Antibody Fv variants against a glutaredoxin domain-containing protein

The target is a glutaredoxin domain-containing protein from Magnoliopsida.

Target sequence: MADRLAKLSAEKAVVIFTMSQCSMSHTVASLFSDLGVCAAVHELDKDPWGRDMERELARRLGRSPPVPAVFIGGKLIGSTDRVMSLHLSGKLVPMLKGAGAMWL

Starting Fv, numbered sequentially along the heavy (H:) and light (L:) chains: VH: QVQLVQSGAEVKKPGASVKVSCKASGYTFTNYYMHWVRQAPGQGLEWIGYIYPKLGITYYNQKFKNRVTMTRDTSTSTAYMELSRLRSEDTAVYYCARQIPRPSEEDEEYIIWGQGTTLTVSS VL: DIQMTQSPSSLSASVGDRVTITCKASQSDYDDDDNDLNWYQQKPGKAPKLLIYAASYLQSGVPSRFSGSGSGTDFTLTISPVQAEDFATYYCQQNMDLPYTFGAGTKLELK

In silico complex, binder last:
Amino acid sequence: MADRLAKLSAEKAVVIFTMSQCSMSHTVASLFSDLGVCAAVHELDKDPWGRDMERELARRLGRSPPVPAVFIGGKLIGSTDRVMSLHLSGKLVPMLKGAGAMWL
Amino acid sequence: QVQLVQSGAEVKKPGASVKVSCKASGYTFTNYYMHWVRQAPGQGLEWIGYIYPKLGITYYNQKFKNRVTMTRDTSTSTAYMELSRLRSEDTAVYYCARQIPRPSEEDEEYIIWGQGTTLTVSS
Amino acid sequence: DIQMTQSPSSLSASVGDRVTITCKASQSDYDDDDNDLNWYQQKPGKAPKLLIYAASYLQSGVPSRFSGSGSGTDFTLTISPVQAEDFATYYCQQNMDLPYTFGAGTKLELK
Repeated sequence: MADRLAKLSAEKAVVIFTMSQCSMSHTVASLFSDLGVCAAVHELDKDPWGRDMERELARRLGRSPPVPAVFIGGKLIGSTDRVMSLHLSGKLVPMLKGAGAMWL
Repeated sequence: QVQLVQSGAEVKKPGASVKVSCKASGYTFTNYYMHWVRQAPGQGLEWIGYIYPKLGITYYNQKFKNRVTMTRDTSTSTAYMELSRLRSEDTAVYYCARQIPRPSEEDEEYIIWGQGTTLTVSS
Repeated sequence: DIQMTQSPSSLSASVGDRVTITCKASQSDYDDDDNDLNWYQQKPGKAPKLLIYAASYLQSGVPSRFSGSGSGTDFTLTISPVQAEDFATYYCQQNMDLPYTFGAGTKLELK
């Protein structure tokens, strides 16, 4: 299961793990879309291995529920509050550029 | 000049609601986060939350969850904070504050504060 | 949540003194150079005024007698030499992680 999570998290420059009913995932996706970034979104509740991946994400973030869980350049960044904090402070855009995630 | 002008003082009874306004001028209102902060008499500063006006995205301090709503009107460059089910403990000065990201060009202040709005909640 | 422990709660000084105010963050969850800590001055009846941002950067128009230092969890505001207009209350604020939090404040009083 760690191999599946690692594979999916590296699929695109920005990957968001979520649940289909998670409103905070819409918030995060909207921010990335406004920045011109097309994030890959994986709904754990629709994946056969989703419970195992959710457990692993919770372990790595030290929280439950762990969603939305955001990866940039294959690196786990955190959830909504971390992404918004990075954007607010002006750190998010340089991070996205460094990962090759910015959509022109 | 960048300026944040807040609405006037309010007196409310417990259980009521209040809506404070913060009108921005001198910059592009939608580009930057607007924070709300309060200060009870003789006390320190307490962060309430923010709104990102371009998308209407908000984050609320958990302490105020379910009682605070932040909105904006981009056509008038005005942010709003509404606090419901008021208690005497909500008596405070309420500030808006605009924050720009870092690093940015030097000519703007990193954080600009409104003048404050005094709310008194009493029986 | 990151809690900010600010000390001392009050401090008496004379004009010309060197004073030091500290803030300690309960955690530093983010990489290395996460020094998003602000210092504010507030006088009675006024909004806070930003002095220092990013731990050590002086806001334009703020006198150089104010300086900030620190990283990670331990941060310091230094005023040297203290002037008559510096008697006020000082707050730190972390904006490293949401929700943002302030220290409880330090009242600097004339001795």

All structures and binding changes here come from computation on predicted interfaces, and none has been measured.

The first candidate is L:p.Asp34Tyr in CDR-L1, where the aspartate forms a salt bridge with target Lys91. Carrying this substitution, the Fv is predicted to bind like the starting design, which remains the incumbent. The tyrosine lies against Lys91, while H:Tyr50 gains contact with target Leu88 and L:Tyr30 loses target Arg82. Packing along the lysine may roughly repay the lost charge pair.

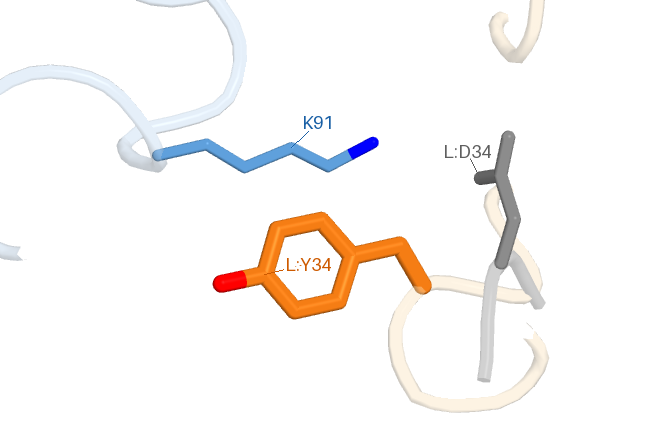
L:p.Asp34Tyr, with the old binder laid onto the new pose, showing the old side chain in gray, the new in orange and target Lys91 in blue. In every panel, a dashed line is a polar contact in that particular model; the text goes by what most predictions agree on, which may be fewer bonds.

H:p.Ser104Asp changes a CDR-H3 serine that has no lasting contact with the target. For this substitution, predicted binding is steady, and the incumbent stays. The aspartate finds no partner on the target either, probably because it sits too far away for its charge to matter.

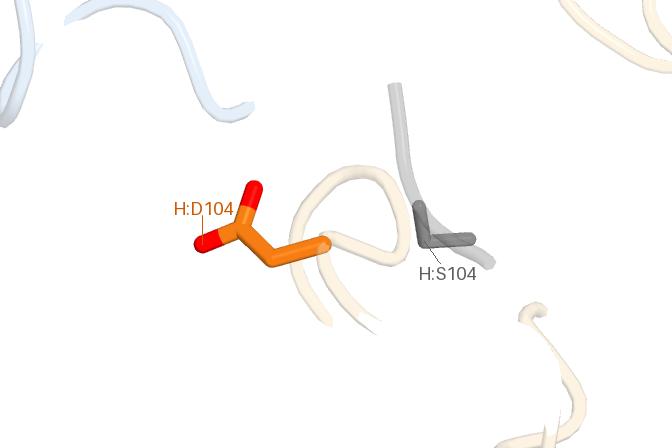
H:p.Ser104Asp, with no target residue near enough to draw.

L:p.Asn95Ile replaces a CDR-L3 asparagine that grazes target Ser85. Modelled binding after the substitution is improved, and this candidate becomes the incumbent. The isoleucine only brushes target Leu88, but H:Tyr50 now rests against that leucine. A less polar surround may suit Leu88. The tyrosine contact alone is an unlikely explanation, since it also appears in the first candidate without benefit.

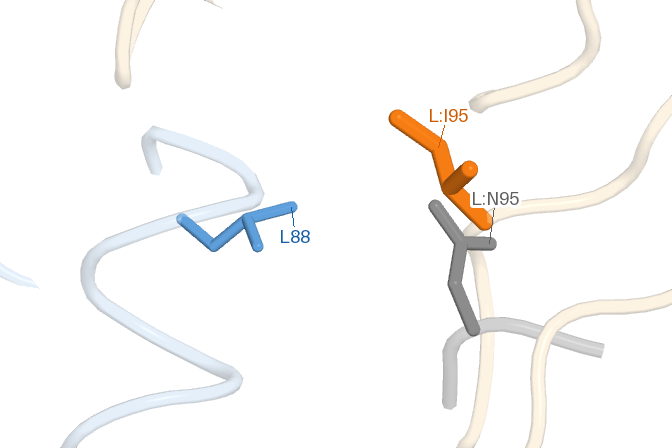
L:p.Asn95Ile beside target Leu88.

H:p.Tyr33Lys alters a CDR-H1 tyrosine that lies against target Met84, His87 and Leu88 and hydrogen-bonds to the histidine. Following this substitution, predicted binding is greatly reduced, so the tyrosine is kept. The variant cannot be placed reliably on the target. Presumably a flexible, charged chain cannot stand in for a ring that both covers a largely nonpolar patch and supplies a well-aimed hydroxyl.

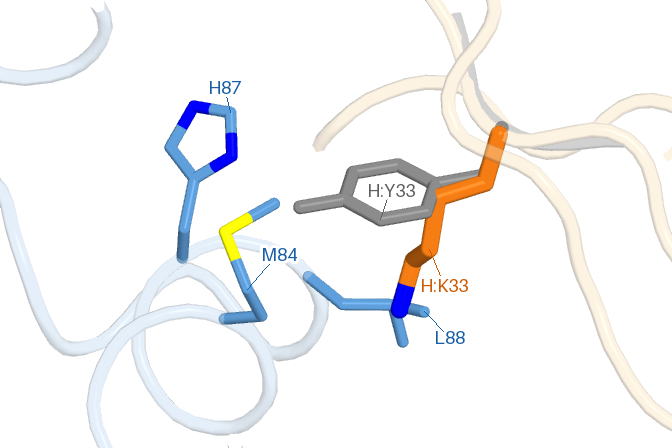
H:p.Tyr33Lys laid onto the earlier design's pose, with target Met84, His87 and Leu88.

In CDR-H2, H:p.Tyr52Phe takes the hydroxyl off a ring that contacts target Met84 and His87. Carrying it, the Fv is expected to bind like the incumbent, which is retained. Phenylalanine meets the same residues, suggesting that the ring does the work here and the hydroxyl adds little.

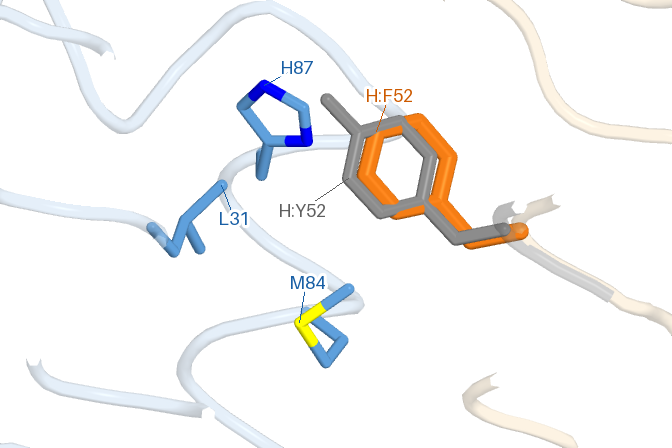
H:p.Tyr52Phe with target Leu31, Met84 and His87.

L:p.Tyr30Pro replaces the CDR-L1 tyrosine that leans on target Arg82. For this candidate, computed binding holds steady, and the substitution is not carried forward. Proline makes no persistent target contact, and H:Tyr52 also slips off target Met84. The contact with Arg82 therefore looks dispensable, as the first candidate also suggests.

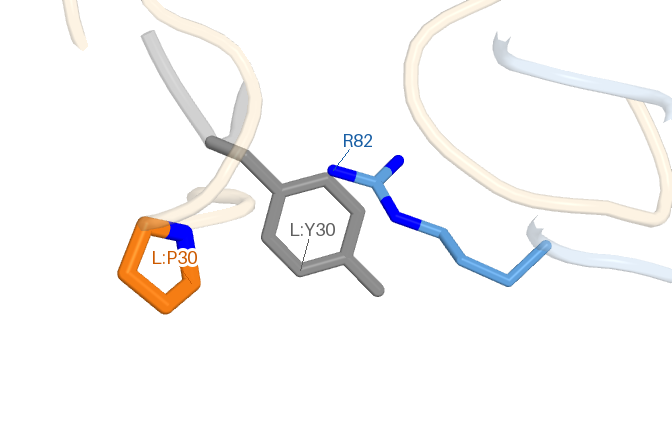
L:p.Tyr30Pro with target Arg82.

H:p.Pro101Asp changes a CDR-H3 proline in glancing contact with target His87, Leu88 and Gly90. Predicted binding after the substitution is sharply reduced, and the proline stays. No dependable pose emerges, and such light contacts hardly explain so large a loss. The proline may hold the loop in shape, or a carboxylate may be costly to strip of water beside Leu88.

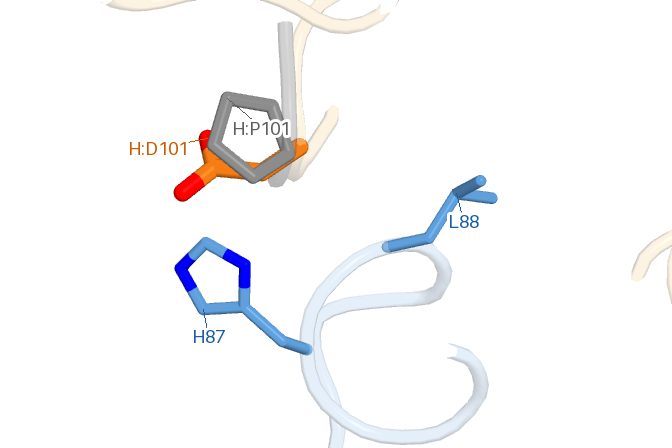
H:p.Pro101Asp with target His87 and Leu88.

H:p.Tyr52Gly returns to the CDR-H2 tyrosine on target Met84 and His87. Following this substitution, modelled binding is much weaker, so the incumbent stands. The variant's placement is uncertain. Since phenylalanine is tolerated here, the likely cause is loss of the ring's packing surface, perhaps compounded by glycine loosening the loop.

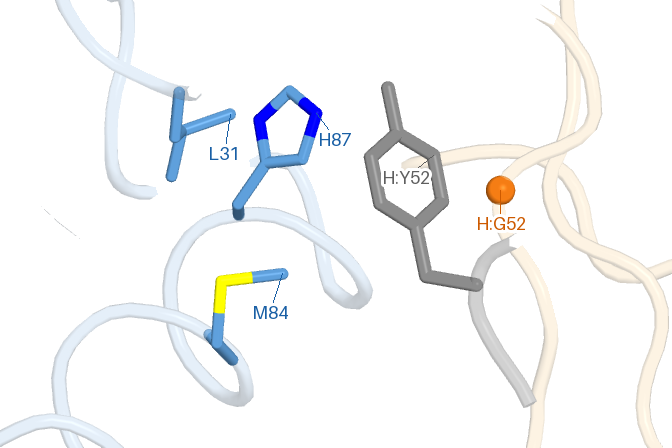
H:p.Tyr52Gly with target Leu31, Met84 and His87.

H:p.Gln99Val replaces a CDR-H3 glutamine that sits against target Leu88. Carrying the valine, the Fv is predicted to bind far worse than the incumbent, and the candidate is dropped. Valine still meets Leu88, so the contacts do not account for the loss. Its short, branched side chain may fit the base of the loop poorly, or the glutamine amide may have a structural role within the antibody.

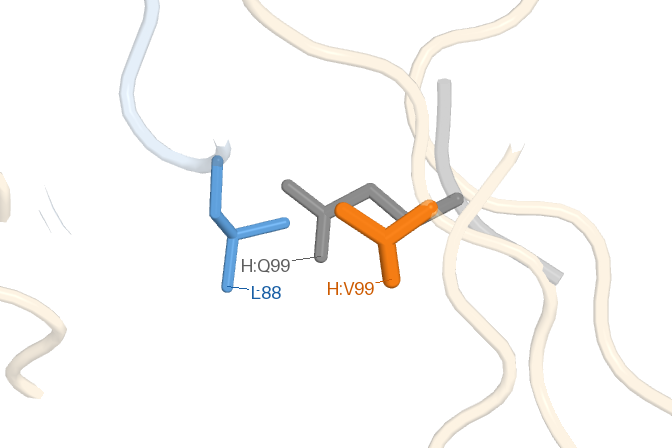
H:p.Gln99Val with target Leu88.

L:p.Asp36Lys reverses a CDR-L1 charge. The aspartate pairs with target Lys91 in the starting design, although in the incumbent it only skims that lysine and target Ser89. For this substitution, predicted binding is lower, and the aspartate is kept. The new lysine lies along both residues and hydrogen-bonds to the Ser89 backbone, while H:His35 gains contact with target Leu88. The cost of a positive charge beside Lys91 probably outweighs the added contacts.

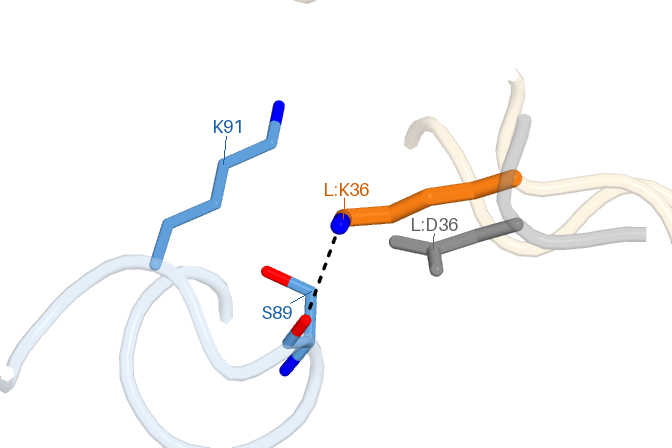
L:p.Asp36Lys with target Ser89 and Lys91.

H:p.Ile100Pro changes a CDR-H3 isoleucine that just reaches target Leu88. Computed binding after the substitution is improved, making this the incumbent, with L:Ile95 retained. Proline touches Leu88 just as lightly, so the contacts offer no explanation. One possibility is that its restricted backbone, directly before H:Pro101, holds the loop nearer its bound shape.

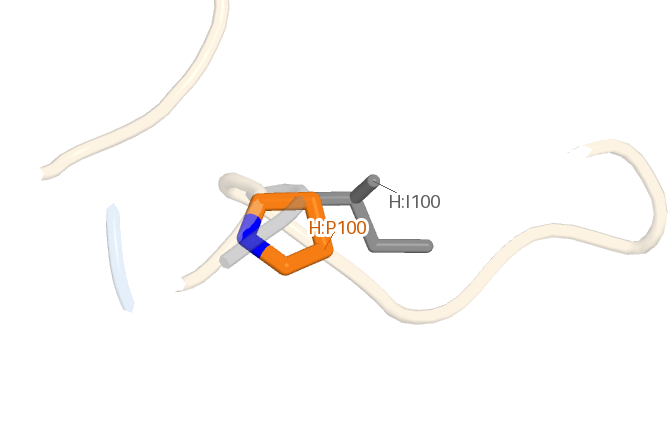
H:p.Ile100Pro, with no target residue near enough to draw.

H:p.Leu55Lys alters the CDR-H2 leucine nestled against target Thr27 and Leu31. Following this substitution, predicted binding falls steeply, and the leucine stays. There is no trustworthy pose to inspect, but a charged amine would plausibly be a poor partner for the nonpolar surface that leucine covers.

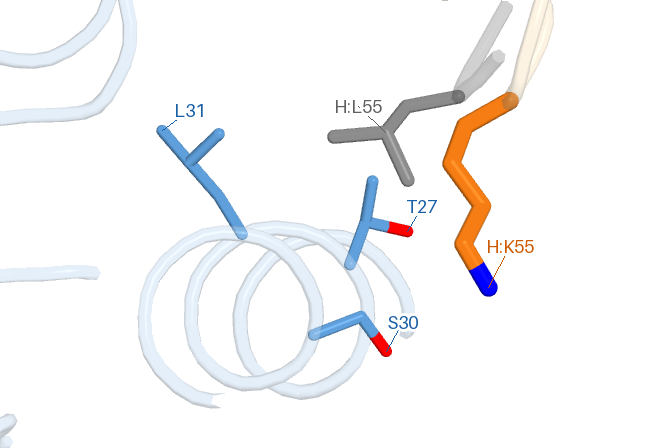
H:p.Leu55Lys laid onto the earlier design's pose, with target Thr27, Ser30 and Leu31.

L:p.Tyr100Asn replaces a CDR-L3 tyrosine that presses on target Leu88. Carrying the asparagine, the Fv is expected to bind worse than the incumbent, which is retained. The smaller residue scarcely reaches Leu88. Elsewhere, H:His35 comes into contact with that leucine, and H:Arg102 sits near the like charge of target Lys97. Lost aromatic cover for Leu88 is the simplest reading.

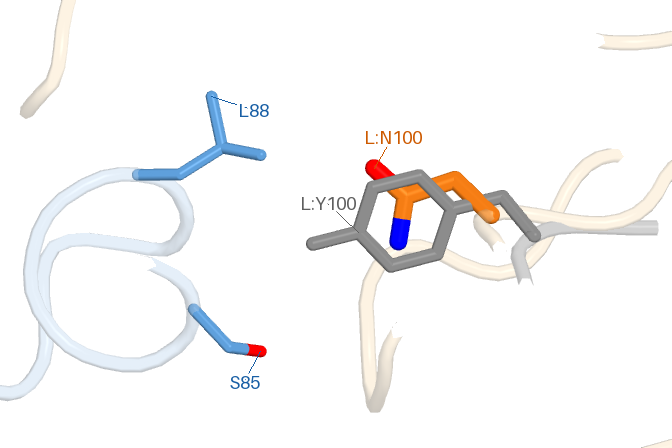
L:p.Tyr100Asn with target Ser85 and Leu88.

H:p.Arg102Gly replaces a CDR-H3 arginine that hydrogen-bonds to the backbone of target Gly90. For this substitution, predicted binding is higher, and the candidate becomes the incumbent. Glycine makes a main-chain hydrogen bond to the backbone of target Leu88, while the backbone bond between H:Pro101 and Gly90 is lost. Glycine may let the loop settle better at the end of the target helix. Removing the charge may also help, since the arginine lies near target Lys91 in the starting design.

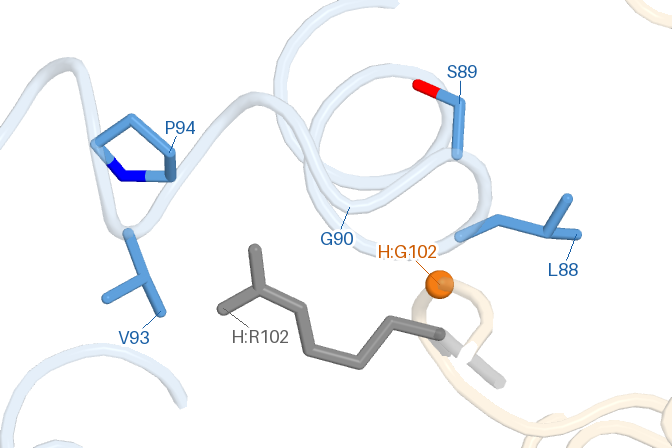
H:p.Arg102Gly with target Leu88, Ser89, Gly90, Val93 and Pro94.

H:p.Tyr50Asn changes the CDR-H2 tyrosine that flanks target Leu88. Modelled binding after the substitution is greatly reduced, so the tyrosine is kept. The variant's bound position cannot be assigned with confidence. As at L:Tyr100, a small polar amide probably cannot replace a broad ring against the leucine.

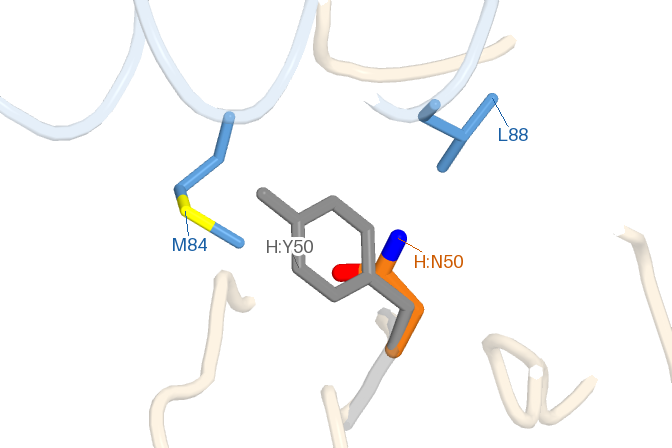
H:p.Tyr50Asn laid onto the earlier design's pose, with target Met84 and Leu88.

The best design overall combines L:p.Asn95Ile, H:p.Ile100Pro and H:p.Arg102Gly. Its interface is modelled with confidence, and it is predicted to bind far better than the starting Fv.

Final sequence: VH: QVQLVQSGAEVKKPGASVKVSCKASGYTFTNYYMHWVRQAPGQGLEWIGYIYPKLGITYYNQKFKNRVTMTRDTSTSTAYMELSRLRSEDTAVYYCARQPPGPSEEDEEYIIWGQGTTLTVSS VL: DIQMTQSPSSLSASVGDRVTITCKASQSDYDDDDNDLNWYQQKPGKAPKLLIYAASYLQSGVPSRFSGSGSGTDFTLTISPVQAEDFATYYCQQIMDLPYTFGAGTKLELK

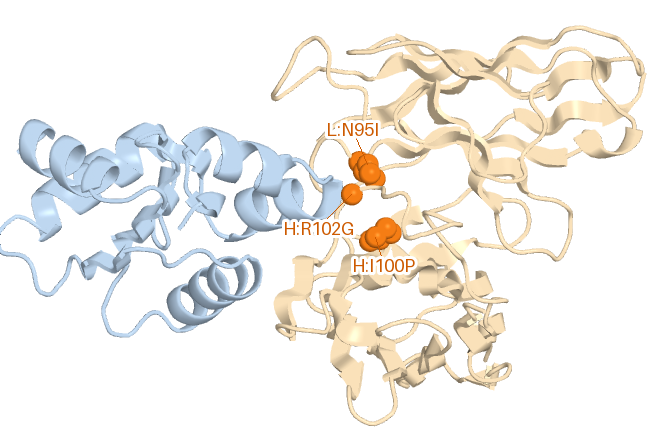
The whole final complex, with the target in pale blue, the binder in pale orange and side chains that differ from the start as orange spheres.

The predictions favor a binder that surrounds the target's helical patch of Met84, His87 and Leu88 with aromatic rings. That means tyrosine at H:33, where it also hydrogen-bonds to His87 and the Met84 backbone, tyrosine at H:50 and L:100 against Leu88, and either tyrosine or phenylalanine at H:52. Nonpolar side chains are preferred at L:95, near Leu88, and at H:55, where leucine covers target Thr27 and Leu31. Hydrophobicity alone is not enough, since glutamine is strongly preferred to valine at H:99. The adjoining stretch of CDR-H3 fares best with prolines at H:100 and H:101 and glycine at H:102, possibly for reasons of backbone shape.

Near target Lys91, the predictions favor aspartate over lysine at L:36, while L:34 accepts either aspartate or tyrosine. L:30 and H:104 also tolerate the substitutions tried. The changes to avoid are shrinking the central rings, putting charge against the nonpolar patches, and placing positive side chains near Lys91.